Editing a nanobody against an actinomycete winged helix DNA-binding domain-containing protein

Target sequence: MDDADINPIIHQLMNFRVCGLLRRVDQAQFSALRDTLQVSDATLSKHIKSLIRVGYVSASKVANKERADSRRIMWLTLTPAGRKAFDSHIRALRQIADQWS

Starting nanobody: QVQLQESGGGLVQPGGSLRLSCAASGLTGDVLKKSWYRQAPGKERELVATTYDGVDYSQYADSVKGRFTISRDNAKNTVSLQMNSLKPEDTAVYYCNLLVFAGADFDEYWGQGTQVTVSS

Structure prediction before any mutation:
């Protein structure tokens, strides 16, 4: 308990789910996360904003060469800081759960 | 109208230093991160450095670690790149890039670029 850090940003359920999904891949499209999580663009965008602002998630937009309208695809990654924070948060949760065994 | 203006580029000898600056005007919404990219002739544009507006955390390309330092001033919406120990391989057009959240969407803005040339 004392050595592990509950992360209040990652502890918000949607942020936790986003970080968990990104932890398993090198990168993901915004739309793939949205569809997997079954949430609106607006809901996901709000949570992605907070995660980017604190440096846990990084995003970039890349021109979609297959589209004529120059619409960009948004790619998301978990940063080294985000990976460390998520893994520490998971350890803290496991310590709490082990107290009940 | 969002406008990004880079400055500080120029010609410098190997081993020299330059400081790039980028000033943004017309911003609405929340700036989330600020980055520098560069593109040399015949090469793809590459990320050089990124800093995040809500935390003291920065990332660098391996090729510039220890030589370049990114910094920001959120009150002035500026981002700077201190470039030390410059090498000919650092020759490129350097671009300022901002990611902004406004109106429930993410907007990316690019400057026009500033030339950095490292040559004897």
């Amino acid at each position: 308990m004392d050595d592990a850090d509950i992360n209040p940003i990652i502890h918000q359920l949607m942020n936790f789910r986003v970080c968990g999904l990104l932890r398993r891949v090198d990168q993901a499209q915004f739309s793939a996360l949205r569809d997997t999580l079954q949430v609106s663009d607006a809901t996901l965008s709000k949570h992605i904003k907070s995660l980017i602002r604190v440096g846990y998630v990084s995003a970039s937009k890349v021109a979609n060469k297959e589209r004529a309208d120059s619409r960009r695809i948004m790619w998301l990654t978990l940063t080294p800081a985000g990976r460390k924070a998520f893994d520490s948060h998971i350890r803290a949760l496991r310590q709490i759960a082990d107290q009940w065994s | 109208q969002v406008q990004l203006q880079e400055s500080g580029g120029g010609l410098v000898q190997p081993g020299g230093s330059l400081r790039l600056s980028c000033a943004a005007s017309g911003l609405t919404g929340d700036v989330l991160k600020k980055s520098w990219y560069r593109q040399a002739p015949g090469k793809e544009r590459e990320l050089v450095a990124t800093t995040y507006d809500g935390v003291d955390y920065s990332q660098y390309a391996d090729s510039v670690k220890g030589r370049f330092t990114i910094s920001r001033d959120n009150a002035k919406n500026t981002v700077s790149l201190q470039m030390n120990s410059l090498k000919p391989e650092d020759t490129a057009v350097y671009y300022c890039n901002l990611l902004v959240f406004a109106g429930a969407d993410f907007d990316e803005y690019w400057g026009q670029g500033t030339q950095v040339t490292v040559s004897s």

The site combined a helical stretch of the target, from Ser45 to Val54, with the Gly55 turn, the strand from Val57 to Lys61, and nearby Met74, Thr79 and Ala81. The nanobody met it with CDR1 (including Asp30 to Lys33), CDR2 (Tyr52 to Tyr57) and CDR3 (Leu99, Phe101 and Phe106). Numbering is sequential along each chain and follows no antibody scheme.

No experiment stands behind these structures or binding outcomes; all are computed predictions. Each step edited the best design so far, the incumbent, and was compared with it.

1. Asp53→Gly removed a CDR2 side chain that only grazed target Arg53. Predicted affinity fell sharply relative to the incumbent. Gly53 still grazed the arginine, but binder Val31 lost its backbone hydrogen bond to it, and binder Tyr52 lost its packing on target Ile52 and its hydrogen bond to target Ser58. Glycine may have loosened the loop that positioned the tyrosine.

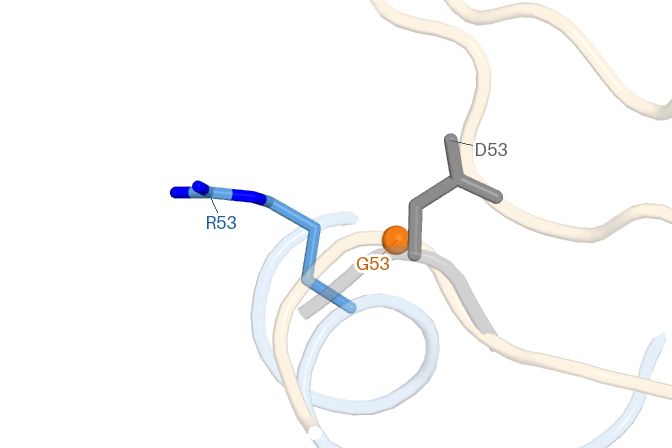
Asp53→Gly beside target Arg53, with the old side chain in gray, the new residue in orange and the target in blue. Throughout, dashed lines are the polar contacts of just the one model drawn; the text counts only contacts that most of the models share.

2. Asp53→Thr/Gly54→Ala changed that aspartate and the adjacent glycine, which made a backbone-to-backbone hydrogen bond with target Arg53. The variant was predicted to bind less strongly than the incumbent. Thr53 made no lasting contact, Ala54 packed on the arginine without the hydrogen bond, and binder Val31 lost its bond too. The turn may have been distorted, though this step could not separate the edits.

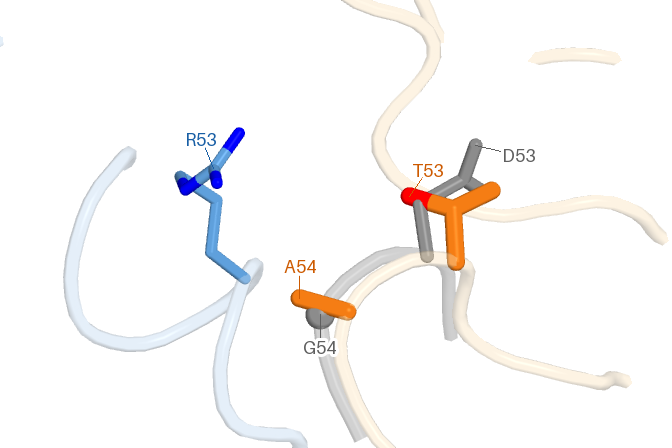
Asp53→Thr/Gly54→Ala with target Arg53.

3. Val31→Thr put a hydroxyl on a CDR1 residue whose backbone bonded to target Arg53. Affinity was estimated to be close to the incumbent's. Thr31 kept the bond, as might be expected when a main-chain contact is handed to a residue of similar shape. Valine stayed.

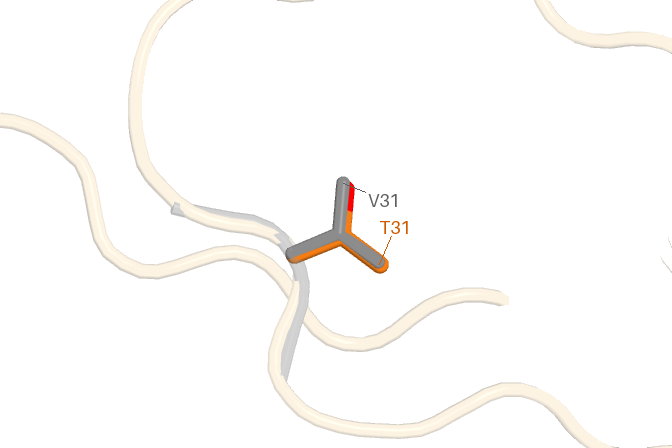
Val31→Thr, with no target residue close enough to draw.

4. Phe106→Tyr altered the CDR3 ring that lay against target Ser45, Ile48, Lys49 and Met74, while its backbone bonded to target Lys61. Predicted affinity dropped steeply. No reliable binding arrangement emerged, so there were no new contacts to read. Plausibly, this largely nonpolar patch had neither room nor a partner for the added hydroxyl.

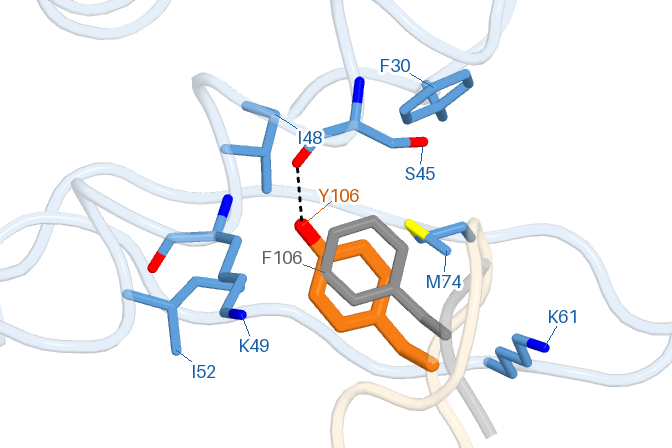
Phe106→Tyr among target Phe30, Ser45, Ile48, Lys49, Ile52, Lys61 and Met74.

5. Lys33→Arg replaced the CDR1 residue that hydrogen-bonded to target Ser58 and the backbone of target Ala59. Modelled binding was far weaker than the incumbent's. Arg33 held no steady contact, and binder Tyr52 lost its hold on target Ile52 and Ser58. A new salt bridge from binder Asp105 to target Lys61 did not compensate. The bulkier guanidinium probably fitted poorly against the strand.

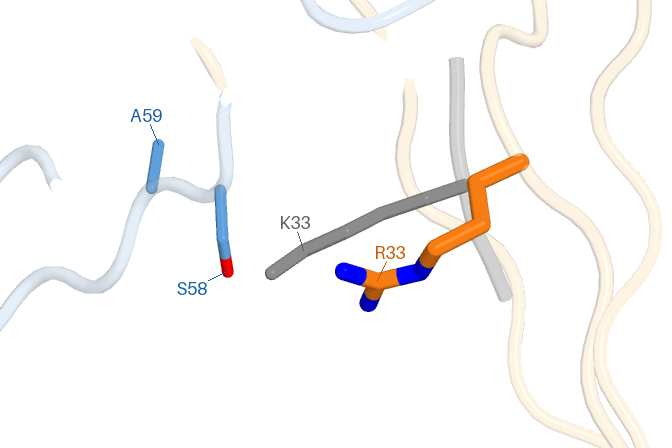
Lys33→Arg beside target Ser58 and Ala59.

6. Tyr52→Trp enlarged the CDR2 ring that rested on target Ile52 and Gly55 and hydrogen-bonded to target Ser58. Estimated affinity was much lower than the incumbent's. Trp52 kept the packing but not the bond, and binder Tyr57 came away from target Gly55. The larger indole may have crowded its neighbours out of position.

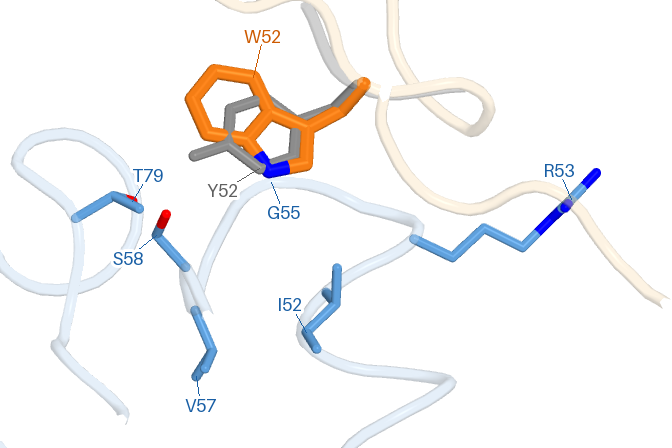
Tyr52→Trp with target Ile52, Arg53, Gly55, Val57, Ser58 and Thr79.

7. Leu32→Pro/Tyr52→Ser changed that tyrosine and the CDR1 leucine lying on target Lys49 and Ile52. Predicted affinity fell. The nanobody shifted: Pro32 sat on target Ile52 and Arg53, Ser52 bonded to that arginine's backbone, and binder Lys33 let go of the strand. Losing bulk over target Ile52 could explain the move, but neither edit could be blamed alone.

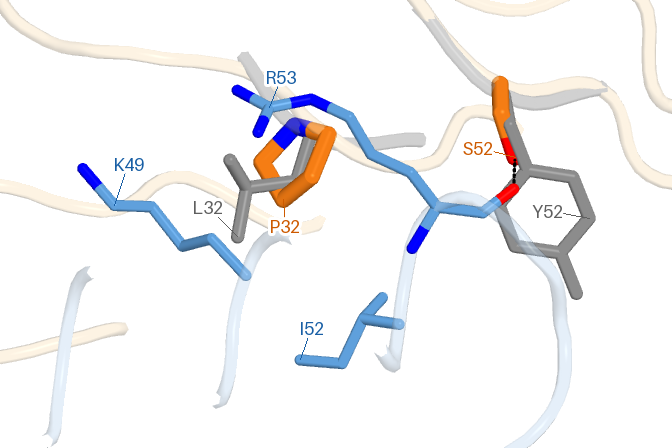
Leu32→Pro/Tyr52→Ser near target Lys49, Ile52 and Arg53, with the old binder laid onto the new pose.

8. Leu32→Ile/Phe106→Val put beta-branched residues at positions that both touched target Lys49, with the phenylalanine also reaching target Ile48 and Met74. The variant was predicted to bind far less strongly than the incumbent, and it could not be placed with confidence. Valine would cover much less surface than the ring, although isoleucine may also have contributed.

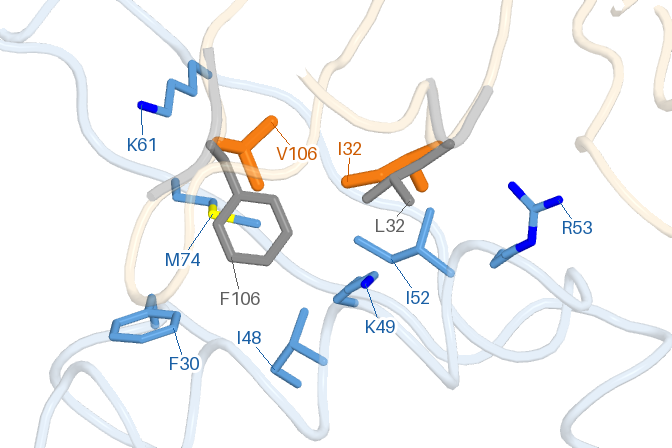
Leu32→Ile/Phe106→Val laid onto the earlier pose, near target Ile48, Lys49, Ile52 and Met74.

9. Asp30→Trp replaced the CDR1 carboxylate that packed against target Lys49 and formed a salt bridge with it. Affinity was estimated to be far below the incumbent's, and the model found no dependable pose. Removing the lysine's charge partner, adding a large ring, or both could have been responsible.

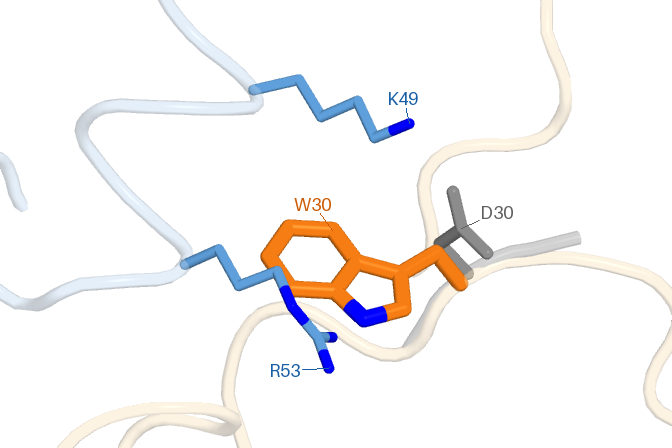
Asp30→Trp laid onto the earlier pose, beside target Lys49 and Arg53.

10. Gly54→Lys added a long, positive side chain where the CDR2 backbone bonded to target Arg53. Predicted affinity fell heavily. The bond survived, but Lys54 brought its charge close to the arginine's. Binder Asp30 gained a salt bridge to that arginine, while binder Tyr52 lost target Ile52 and Ser58. Repulsion was a likely factor, and given step 2, the turn may have disfavored a side chain here at all.

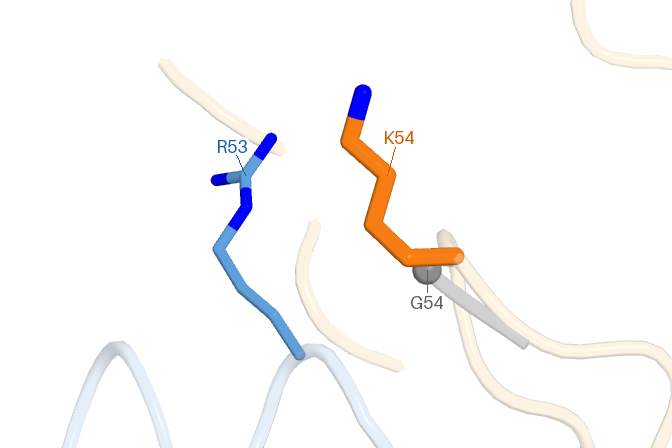
Gly54→Lys against target Arg53.

11. Val55→Thr swapped a methyl for a hydroxyl on the CDR2 residue touching target Val54. The variant was predicted to bind more strongly and became the incumbent. Thr55 kept that contact, while binder Tyr52 gained packing on target Ser58 and binder Tyr57 on target Thr79. Threonine may have preserved the shape while better suiting a partly exposed position, letting the tyrosines settle closer.

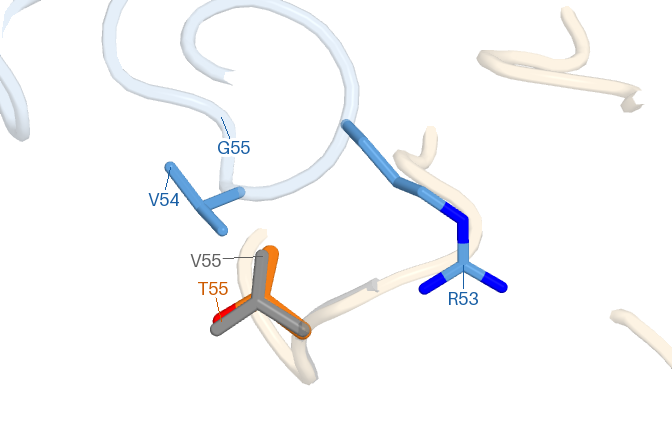
Val55→Thr beside target Arg53, Val54 and Gly55.

12. Tyr52→Gln, made with Thr55 in place, removed the ring that now covered target Ile52, Gly55 and Ser58 and bonded to the serine. Estimated affinity was far lower than the incumbent's. Gln52 bonded to target Ser58 and to the backbone of target Ile52 and Val57. However, binder Gly54 lost its backbone bond, and binder Tyr57 left target Gly55 and Ala81. Extra hydrogen bonds apparently could not replace a well-fitting ring.

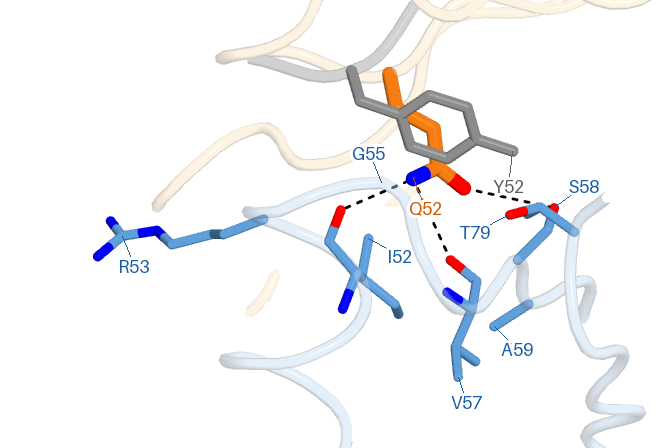
Tyr52→Gln with target Ile52, Gly55, Val57 and Ser58.

13. Lys33→Gln/Ala104→Gly changed the lysine bonded to target Ser58 and Ala59, along with a CDR3 alanine that only brushed target Ser45. Predicted affinity rose, and the new incumbent carried both edits. Gln33 kept just the bond to the Ala59 backbone, and Gly104 still brushed the serine. Binder Tyr52 lost its bond to target Ser58, and binder Phe106 lost a contact with target Ile52. The contacts did not explain the gain. A neutral amide might be cheaper to bury than a charge, or glycine might have relaxed CDR3, but neither edit was tried alone.

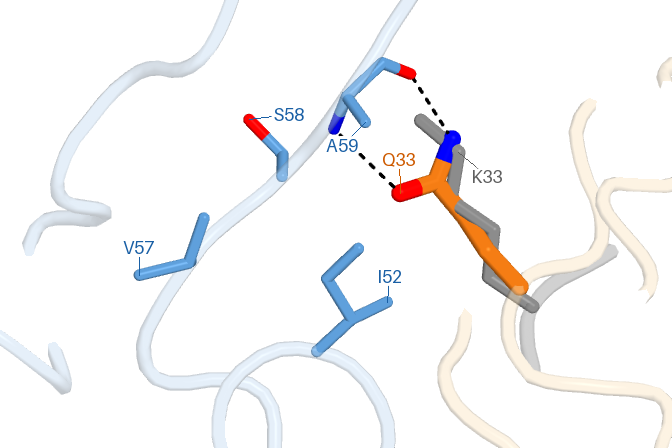
Lys33→Gln beside target Ile52, Val57, Ser58 and Ala59.

14. Asp53→Thr returned on its own, at the residue grazing target Arg53. The variant was predicted to bind about as strongly as the incumbent and was not kept. Thr53 packed on the arginine, and binder Gln33 on target Ser58. The negative charge therefore seemed dispensable. That cast suspicion on Gly54→Ala in step 2, although the background had since changed.

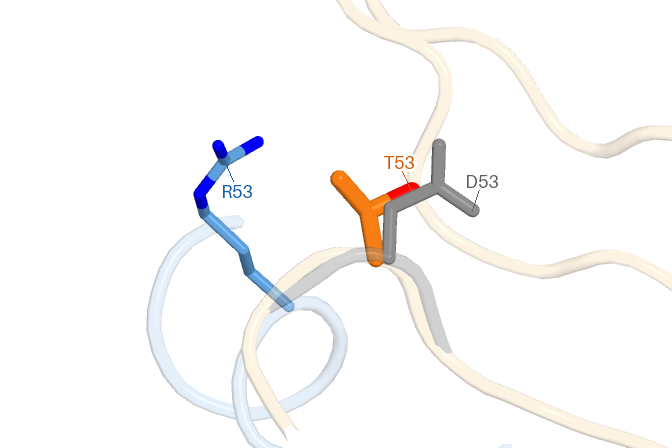
Asp53→Thr against target Arg53.

15. Ala102→Lys lengthened a CDR3 residue with no lasting target contact. Estimated affinity was close to the incumbent's, so alanine stayed. Lys102 also stayed clear of the target, probably facing solvent. Binder Val31 regained its backbone bond to target Arg53 without evident benefit.

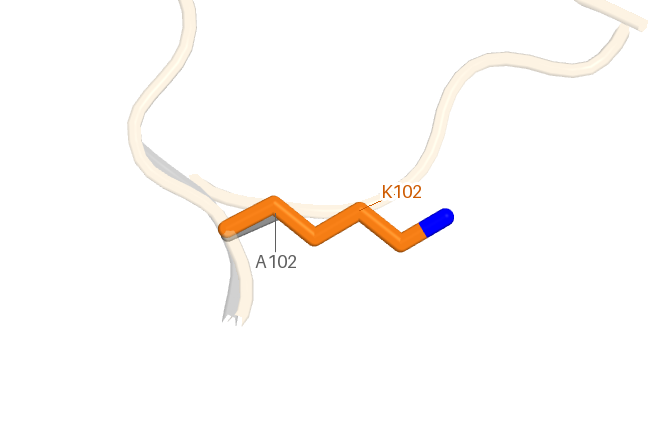
Ala102→Lys, with no target residue near enough to show.

16. Asp53→Thr/Ser58→Ala paired the edit beside target Arg53 with one at the binder's own Ser58, a CDR2 residue making no steady contact. Predicted affinity stayed level, and neither was adopted. Thr53 only skimmed the arginine and Ala58 remained off the target, suggesting that little had changed at the interface.

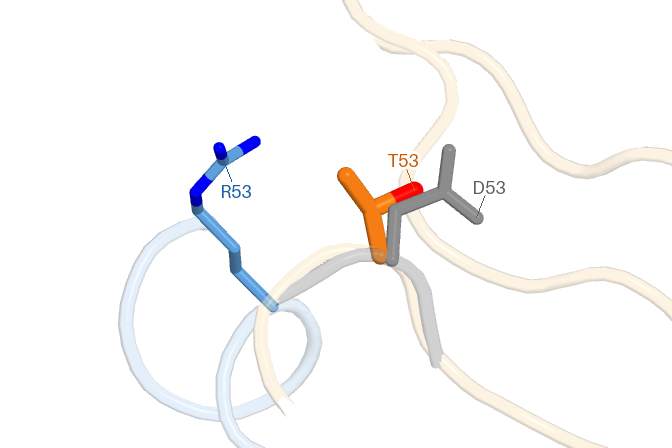
Asp53→Thr beside target Arg53.

17. Ser58→Ala alone removed the hydroxyl from that noncontacting binder residue. Modelled binding was about as strong as the incumbent's, and serine was retained. Ala58 formed no lasting contact either, so the hydroxyl appeared to matter little.

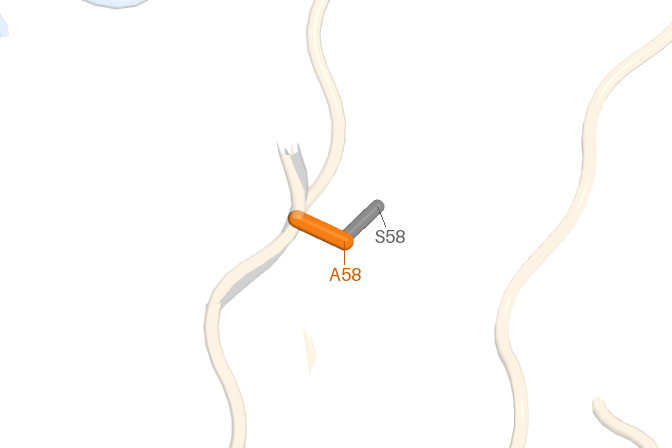
Binder Ser58→Ala, with no target residue within drawing distance.

18. Lys34→Met removed a charge from a CDR1 residue that did not steadily touch the target. Affinity was estimated to be similar to the incumbent's, which stood. Met34 stayed off the target too. Binder Asp53 gained a salt bridge to target Arg53 and binder Gln33 packed on target Ser58, but binder Leu99 left target Ile52. These changes may have offset one another.

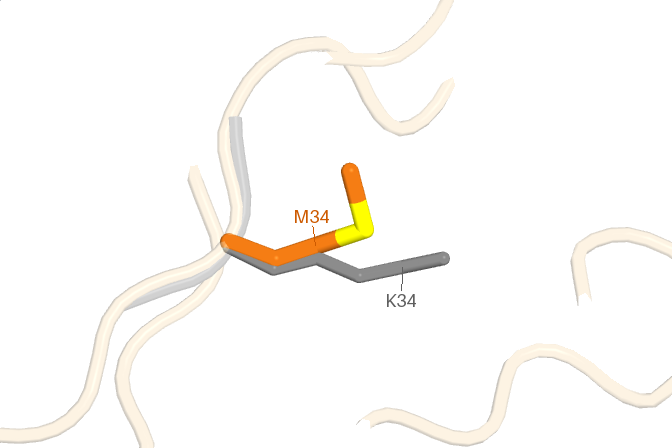
Lys34→Met, with no target residue close enough to draw.

19. Lys34→Met/Ser58→Ala combined the edits at those noncontacting binder positions. Predicted affinity held level, and neither was carried forward. Both residues remained off the target. The trade seen in step 18 recurred, joined by a salt bridge from binder Glu108 to target Arg72. Such peripheral ion pairs may have been too exposed to water to add much.

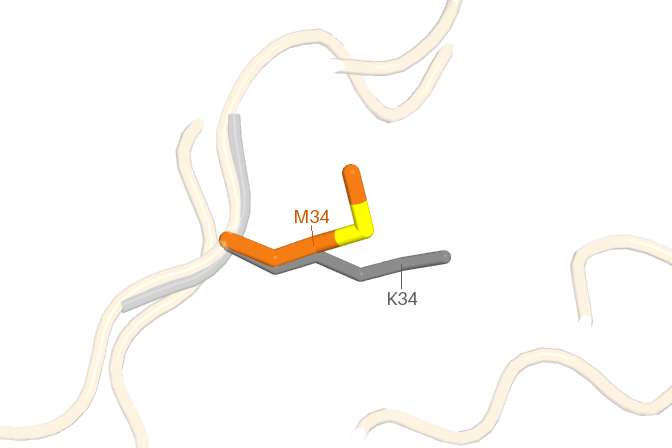
Lys34→Met, with no target residue near enough to appear.

The best design overall came from step 13 and carried Lys33→Gln/Val55→Thr/Ala104→Gly. It was predicted to bind more strongly than the starting nanobody, with a confidently modelled interface.

Final nanobody: QVQLQESGGGLVQPGGSLRLSCAASGLTGDVLQKSWYRQAPGKERELVATTYDGTDYSQYADSVKGRFTISRDNAKNTVSLQMNSLKPEDTAVYYCNLLVFAGGDFDEYWGQGTQVTVSS

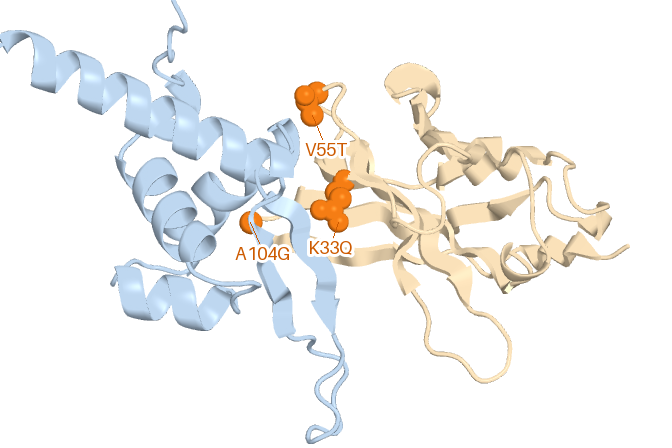
The whole final complex, with the target in pale blue, the binder in pale orange and the side chains that differ from the start as orange spheres.

Against this target, the predictions favored nonpolar cover along the helix, with polar partners at its margins. Binder Phe106 lay over target Ile48 and Met74, and Tyr52 over target Ile52 and Gly55; every variant that replaced either ring fared worse. Binder Leu32, Leu99, Phe101 and Tyr57 completed the packing, though the last three were never edited.

Around that core, the preferred binder residues were a carboxylate at 30 facing target Lys49, glycine at 54 with its backbone bonded to target Arg53, and threonine at 55 against target Val54. Glutamine at 33, bonded to the target's strand, was favored together with glycine at 104. Binder positions 31, 34, 58 and 102 tolerated the edits tried, and 53 accepted threonine.

The predictions argued against glycine at binder position 53, against extra bulk at 30, 33, 52 or 106, and against a positive side chain at 54 beside target Arg53. New hydrogen bonds and salt bridges did not make up for disturbed aromatic packing.